Substitutions in an antibody Fv against Sulfolobaceae ubiquitin

The starting design was an antibody Fv modelled against ubiquitin from Sulfolobaceae, its heavy chain (HC) and light chain (LC) closing around a short target helix and the loops on either side.

Target: MSKVIFFGPLVQAFNSKEIEVKGEDVLQVLKNVDKKGIILDLDNNTIRPGYIILINGVDWRIKGGKITDNDIIQIIPINHGG

Starting design: VH: QVQLQESGPGLVKPSETLSLTCTVSGFSVNDDANHWVRQAPGKGLEWLGVIISSGDTFYNTPFTSRLTISVDTSKNQFSLKLSSVTAADTAVYYCARLDDDIEFHWGQGTLVTVSS VL: EIVLTQSPDFQSVTPKEKVTITCRASQSIYISLHWYQQKPDQSPKLLIKHASTLISGIPSRFSGSGSGTDFTLTINSLEAEDAATYYCQQLKSLPITFGQGTKLEIK

Predicted starting complex, target first:
């Protein structure tokens, strides 16, 4: 299980500051928590622009989005540019 | 044991496309994030971009219009194409793989000279 | 983009002396900073990961410290083989960036 931590308006959107979730990569994790496609573009299976996603404090793309047990995933909306 | 080896032409003419291939052995090219980094002679290291296991690519901003990184799984290779080169693109080019411990494994590097 | 600024750019050093190289990040990178050694015509060699974790096989005279924006690489008793250029690298954010390098020479 990994932990997703929501920031800013996402806390209200997901009705939680944090959720424990299963998944082996960031897209699988998002599919399991983001059923409405607030962060994930469900039609294209891609992450919408306007979010910073960190895995243990590191941009998810550097490691290729791989998730292991006890990872901390932070999802941070970009309010004023990127 | 993982090894990376760059290959490609050492001399490219201005305005043409620089094309390099990284051959990966001891590990599947599809399992990791595959990066390109370069170093102009006497200068520092410059990250170019990455291709991740999904096939998605992310490029450093100055290169977004000129850089293509791709994977050939049948040959266990990933590649770099940099179009419209100038003398400023003369550098040693490194391919690199990031492991699970967040450690880069670097190829030997190959010098590409852009000259008429 | 996170800019890494190293100091000094160049240092001529007597063997067995202590050497300190600093790296300052333009914004907080927590501990997501690596240190590399590079000798002429060679690939970068990882010395320290995550600011302070010594890589297996690297001599214990090398150490790293710092978090946030200010980081230090220390060589406690310089040896002749340590003549090289040293780079810091941040891995918190894309693009991955490197410091401009610090060249160490032996007096």
């Amino acid at each position: 299980m990994s932990k997703v931590i929501f920031f800013g308006p996402l806390v209200q959107a997901f009705n939680s500051k944090e959720i424990e979730v299963k998944g082996e990569d960031v897209l699988q994790v998002l599919k399991n928590v983001d059923k409405k496609g607030i962060i994930l573009d469900l039609d294209n299976n891609t992450i919408r622009p306007g979010y910073i996603i960190l895995i243990n404090g590191v941009d998810w793309r550097i490691k290729g989005g791989k998730i292991t047990d006890n990872d901390i995933i932070q999802i941070i909306p970009i309010n004023h540019g990127g | 044991q993982v090894q990376l080896q760059e290959s490609g032409p050492g001399l490219v003419k201005p305005s043409e496309t620089l094309s390099l291939t990284c051959t990966v052995s001891g590990f599947s090219v599809n399992d990791d994030a595959n990066h390109w980094v370069r170093q102009a002679p006497g200068k520092g290291l410059e990250w170019l971009g990455v291709i991740i296991s999904s096939g998605d690519t992310f490029y450093n901003t100055p290169f977004t219009s000129r850089l293509t990184i791709s994977v050939d799984t049948s040959k266990n290779q990933f590649s770099l194409k940099l179009s419209s080169v100038t003398a400023a693109d003369t550098a040693v080019y490194y391919c690199a793989r990031l492991d699970d411990d967040i450690e880069f494994h670097w190829g030997q590097g190959t010098l590409v000279t852009v000259s008429s | 983009e996170i800019v890494l600024t190293q100091s000094p750019d160049f240092q001529s050093v007597t063997p067995k002396e202590k050497v300190t190289i600093t790296c300052r990040a333009s914004q907080s990178i927590y501990i997501s900073l690596h240190w590399y050694q590079q000798k002429p015509d060679q690939s970068p060699k990882l010395l320290i990961k995550h600011a302070s974790t010594l890589i297996s096989g690297i001599p214990s005279r090398f150490s790293g410290s710092g978090s946030g924006t200010d980081f230090t690489l220390t060589i406690n008793s310089l040896e002749a083989e340590d003549a090289a250029t040293y780079y810091c690298q941040q891995l918190k954010s894309l693009p991955i960036t490197f410091g401009q390098g610090t060249k160490l020479e032996i007096k």

Numbering is sequential along each chain rather than by an antibody scheme. Target Ile62 sat at the centre, surrounded by HC Leu98 and LC Leu91, Leu94 and Ile96, with HC His35 hydrogen bonding to its backbone. CDR-H2 covered the rest of the helix, target Trp60 and Arg61. Nothing was measured in a lab: all the structures and outcomes here were computed.

1. The first step, LC L94D, replaced a CDR-L3 leucine that rested against target Arg61 and Ile62. The variant's predicted hold on the target was weaker, so the starting design remained the reference, meaning the best design so far. The aspartate formed a salt bridge with target Arg61 and still met Ile62, but LC Lys92 lost its backbone hydrogen bond to target Asp59. The salt bridge probably did not repay the cost of putting a charge beside a nonpolar side chain.

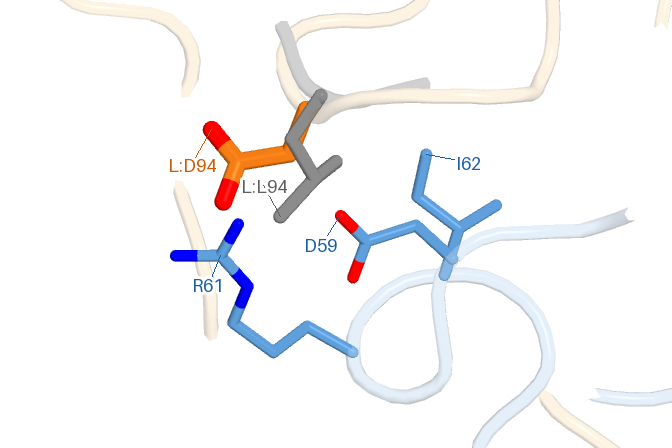
LC L94D, with the old side chain in gray, the new one in orange, and target Asp59, Arg61 and Ile62 in blue. The close-ups each come from a single predicted structure, whose polar contacts are dashed; a bond that most other predictions lack is treated as absent in the text.

2. HC F58Q removed a CDR-H2 ring that lay against target Trp60 and Arg61. Carrying it, the Fv was predicted to be a weaker binder than the reference. The complex could not be modelled reliably, but a flexible, polar glutamine would plausibly cover those large side chains less well than phenylalanine.

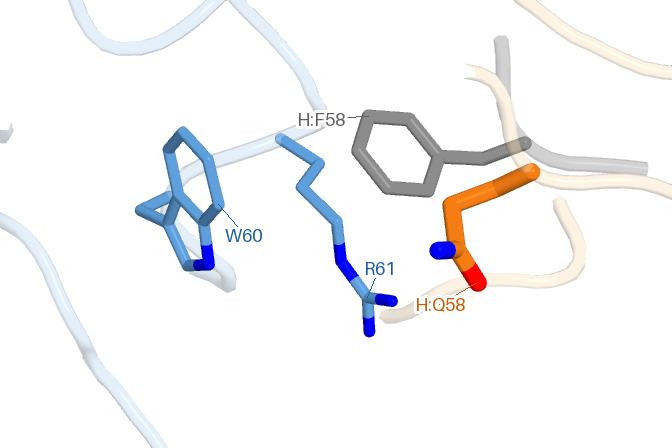
HC F58Q beside target Trp60 and Arg61.

3. HC I52F enlarged a CDR-H2 residue that contacted target Trp60 and Gly64. Judged against the reference, it greatly diminished predicted binding. No trustworthy pose emerged, so it is only an inference that the ring was too bulky for a site so near the target backbone.

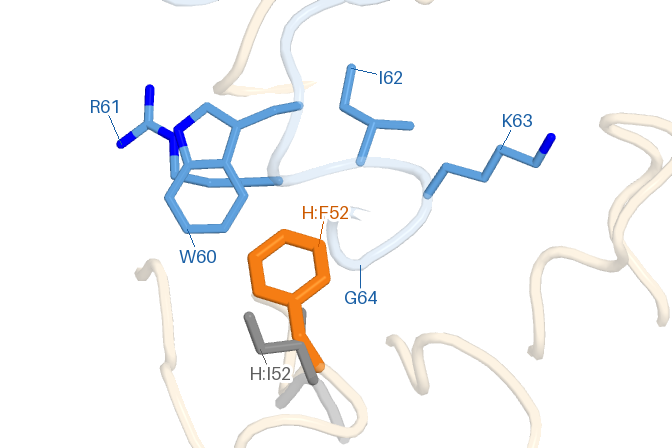
HC I52F laid onto the earlier design's pose, with target Trp60 through Gly64.

4. This step combined HC D100W/LC L94Q. The aspartate, in CDR-H3, had made a salt bridge with target Lys66, and the leucine had covered target Arg61 and Ile62. With both replaced, the complex was expected to form much less readily, and its geometry was uncertain. The lost charge, the added bulk or the polar glutamine could each have been responsible.

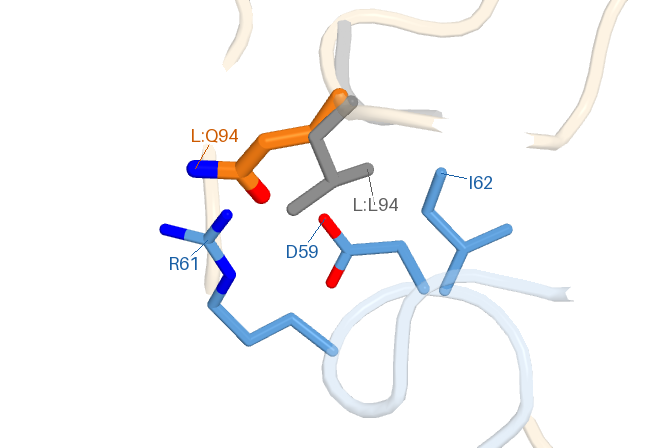
LC L94Q beside target Asp59, Arg61 and Ile62.

5. HC L98D put an acid in place of the CDR-H3 leucine that leaned on target Ile62 and Lys63. According to the prediction, this likely diminished binding severely. There was no dependable pose to inspect. Although an aspartate might pair with the lysine, it would lose nonpolar contact and be costly to bury, which probably mattered more.

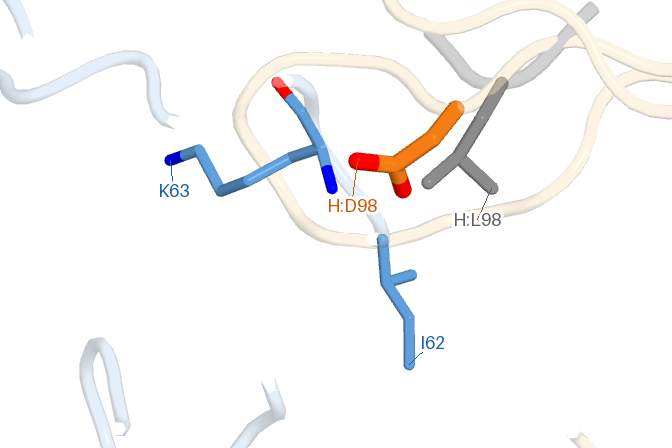
HC L98D with target Ile62 and Lys63.

6. HC A33L lengthened a CDR-H1 alanine that only grazed target Ile62, Lys63 and Gly64. In this variant the modelled hold on the target was far weaker, and the Fv could not be placed with confidence. Light contact need not mean spare room: the alanine may have been just small enough to let the target approach.

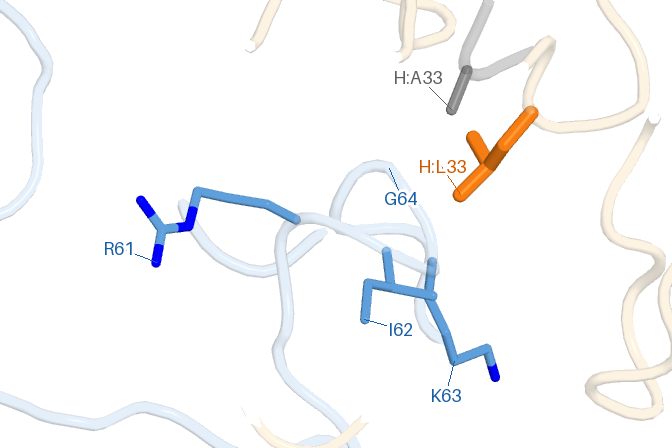
HC A33L with target Arg61 through Gly64.

7. LC K92F changed a CDR-L3 lysine whose contact was a backbone hydrogen bond with target Asp59. With phenylalanine there, the Fv was predicted to be a much stronger binder, and it became the reference. The ring settled onto Ile52 and Leu54 in the target's sheet, while LC Tyr30 reached target Ile76 and HC Ile102 met target Val58. Covering this hydrophobic patch apparently outweighed losing the CDR-H2 contacts with target Trp60 and the salt bridge to target Lys66.

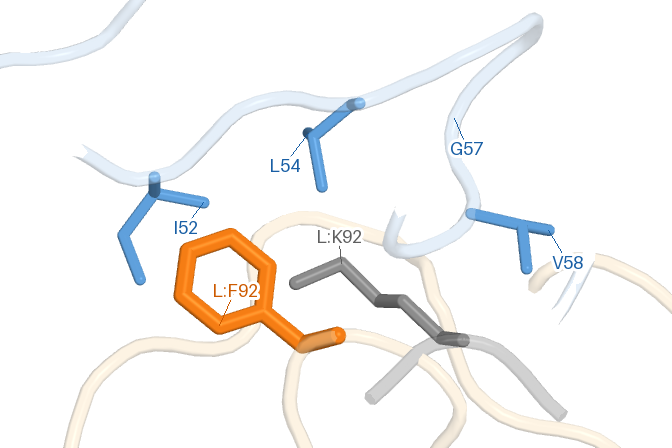
LC K92F with target Ile52, Leu54, Gly57 and Val58.

8. HC H35M replaced the CDR-H1 histidine that touched target Ile62 and hydrogen bonded to its backbone. Relative to the new reference, computed binding fell sharply. Methionine hardly reached that isoleucine, and HC Leu98 stopped packing against target Ile62 and Lys63. The histidine's bond, which methionine cannot donate, probably helped seat the helix.

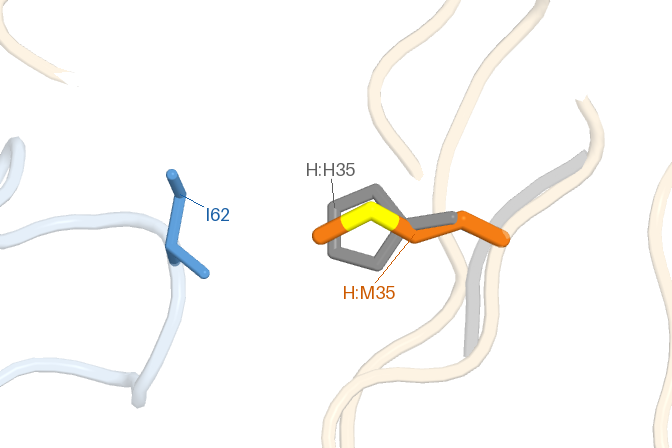
HC H35M and target Ile62, with the old binder laid onto the new pose.

9. LC F92N exchanged the ring lying on target Ile52 and Leu54 for a small amide. Upon this substitution, the complex was predicted to form far less readily. Asparagine merely brushed target Leu54 and Asp59, and LC Tyr30 came away from target Ile76. This supported the idea that the patch needed a nonpolar partner.

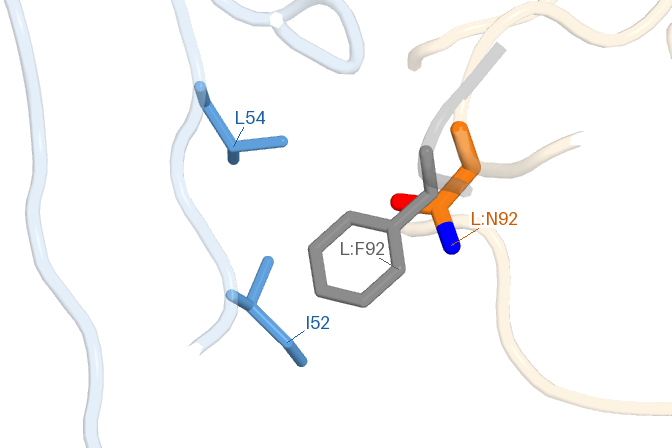
LC F92N with target Ile52 and Leu54.

10. LC F92V/L94G shrank two CDR-L3 side chains, the first on target Ile52 and Leu54, the second on target Arg61 and Ile62. The modelling pointed to a large loss of binding. Valine still reached both of its partners, but glycine offered only a backbone hydrogen bond to target Asp59, and LC Leu91 lost contact with target Ile62. A looser pocket around that isoleucine was a plausible cause, though the two substitutions were not separated.

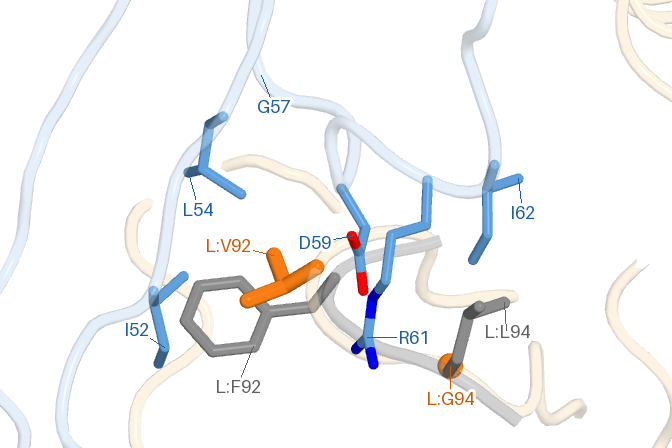
LC F92V/L94G with target Ile52, Leu54, Asp59, Arg61 and Ile62.

11. LC I96L moved the branch point of a CDR-L3 side chain touching target Ile62. The variant's predicted hold was about the same, and the reference was kept. Leucine preserved the contact, suggesting that either aliphatic shape fitted. A new hydrogen bond from LC His50 to the backbone of target Asn56 brought no evident benefit.

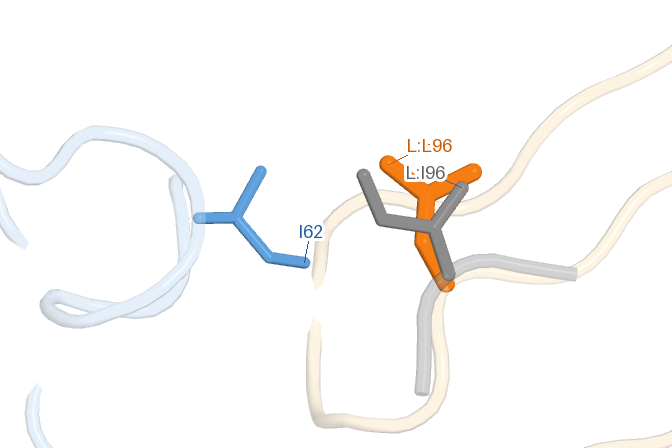
LC I96L beside target Ile62.

12. HC S53D altered a CDR-H2 serine that hydrogen bonded to the backbone of target Gly64. Carrying it, the Fv was computed to be a stronger binder and became the reference. Aspartate lay against that glycine and bonded to the backbone of target Gly65 and Lys66, so its carboxylate probably suited the loop's exposed amides. Packing also appeared between HC Ala33 and target Lys63, HC Ile52 and target Trp60, and LC Tyr30 and target Phe7.

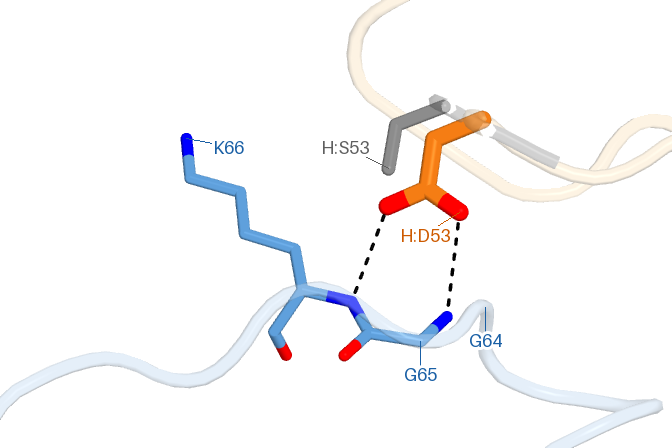
HC S53D with target Gly64, Gly65 and Lys66.

13. HC I102N/LC L94I changed a CDR-H3 isoleucine touching target Asn56, Val58 and Lys63, along with the leucine on target Arg61 and Ile62. Judged against the reference, the pair improved predicted binding, and both were carried forward. HC Asn102 stayed on target Val58 and hydrogen bonded to target Lys63 and the Asn56 backbone, while LC Ile94 kept the leucine's contacts. HC Asp100 also gained a backbone hydrogen bond with that lysine. Better polar pairing may have helped, but neither substitution could be credited alone.

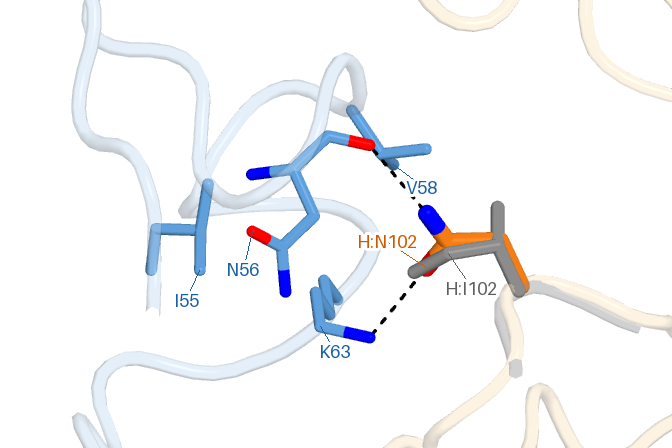
HC I102N with target Ile55, Asn56, Val58 and Lys63.

14. LC Y30I replaced the CDR-L1 tyrosine resting on target Phe7 and Ile76. The complex was expected to form about as readily, and the reference stood. Isoleucine only skimmed those residues and target Leu54 and Gln74, which suggested that the tyrosine's packing had contributed little.

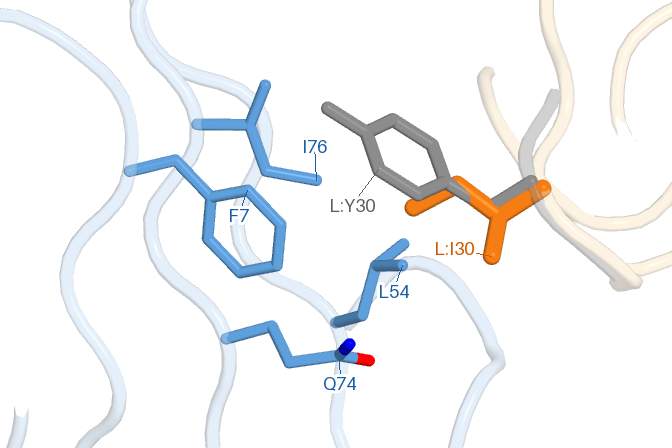
LC Y30I with target Phe7, Leu54, Gln74 and Ile76.

15. LC L91W/S93A changed two CDR-L3 residues. The leucine had contacted target Val58 and Ile62 and shared a backbone hydrogen bond with Asp59, while the serine had lightly touched target Ile52, Asp59, Arg61 and Ile62. By the prediction, the pair likely weakened binding greatly. Tryptophan kept the leucine's other contacts but lost target Ile62, alanine remained marginal, and HC Asp53 no longer packed against target Gly64. The large ring may have fitted the pocket poorly, though an effect of the alanine could not be excluded.

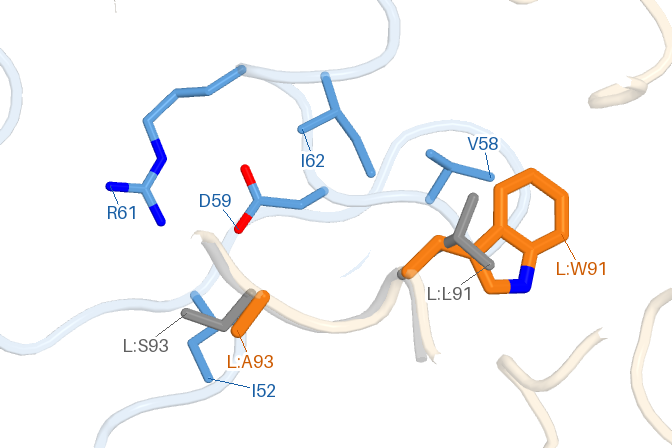
LC L91W/S93A with target Ile52, Val58, Asp59, Arg61 and Ile62.

The best design overall was the reference from step 13, carrying HC S53D/I102N and LC K92F/L94I. Its interface was modelled with confidence, and its predicted binding was far better than that of the start.

Final design: VH: QVQLQESGPGLVKPSETLSLTCTVSGFSVNDDANHWVRQAPGKGLEWLGVIIDSGDTFYNTPFTSRLTISVDTSKNQFSLKLSSVTAADTAVYYCARLDDDNEFHWGQGTLVTVSS VL: EIVLTQSPDFQSVTPKEKVTITCRASQSIYISLHWYQQKPDQSPKLLIKHASTLISGIPSRFSGSGSGTDFTLTINSLEAEDAATYYCQQLFSIPITFGQGTKLEIK

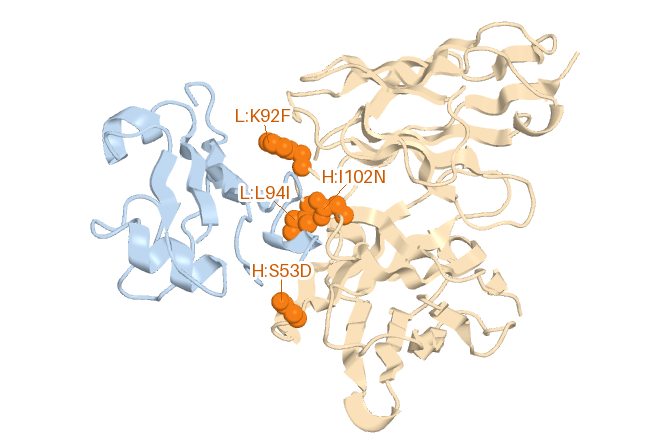
The whole final complex, with the target in pale blue, the binder in pale orange and the side chains that differ from the start as orange spheres.

For this target, the predictions favored a snug aliphatic pocket around target Ile62, built from HC Leu98 and LC Leu91, Ile94 and either isoleucine or leucine at 96, with HC His35 holding the target backbone. The largest gain came from LC Phe92 covering target Ile52 and Leu54. Along the target's loops they favored hydrogen bonding side chains: HC Asp53 and, tested only alongside LC Ile94, HC Asn102. They also favored keeping HC Ala33 small, HC Ile52 aliphatic and HC Phe58 against target Arg61, while LC position 30 tolerated losing its ring. They argued against acids in the pocket, extra bulk beside the helix and polar side chains over the hydrophobic patch on the sheet.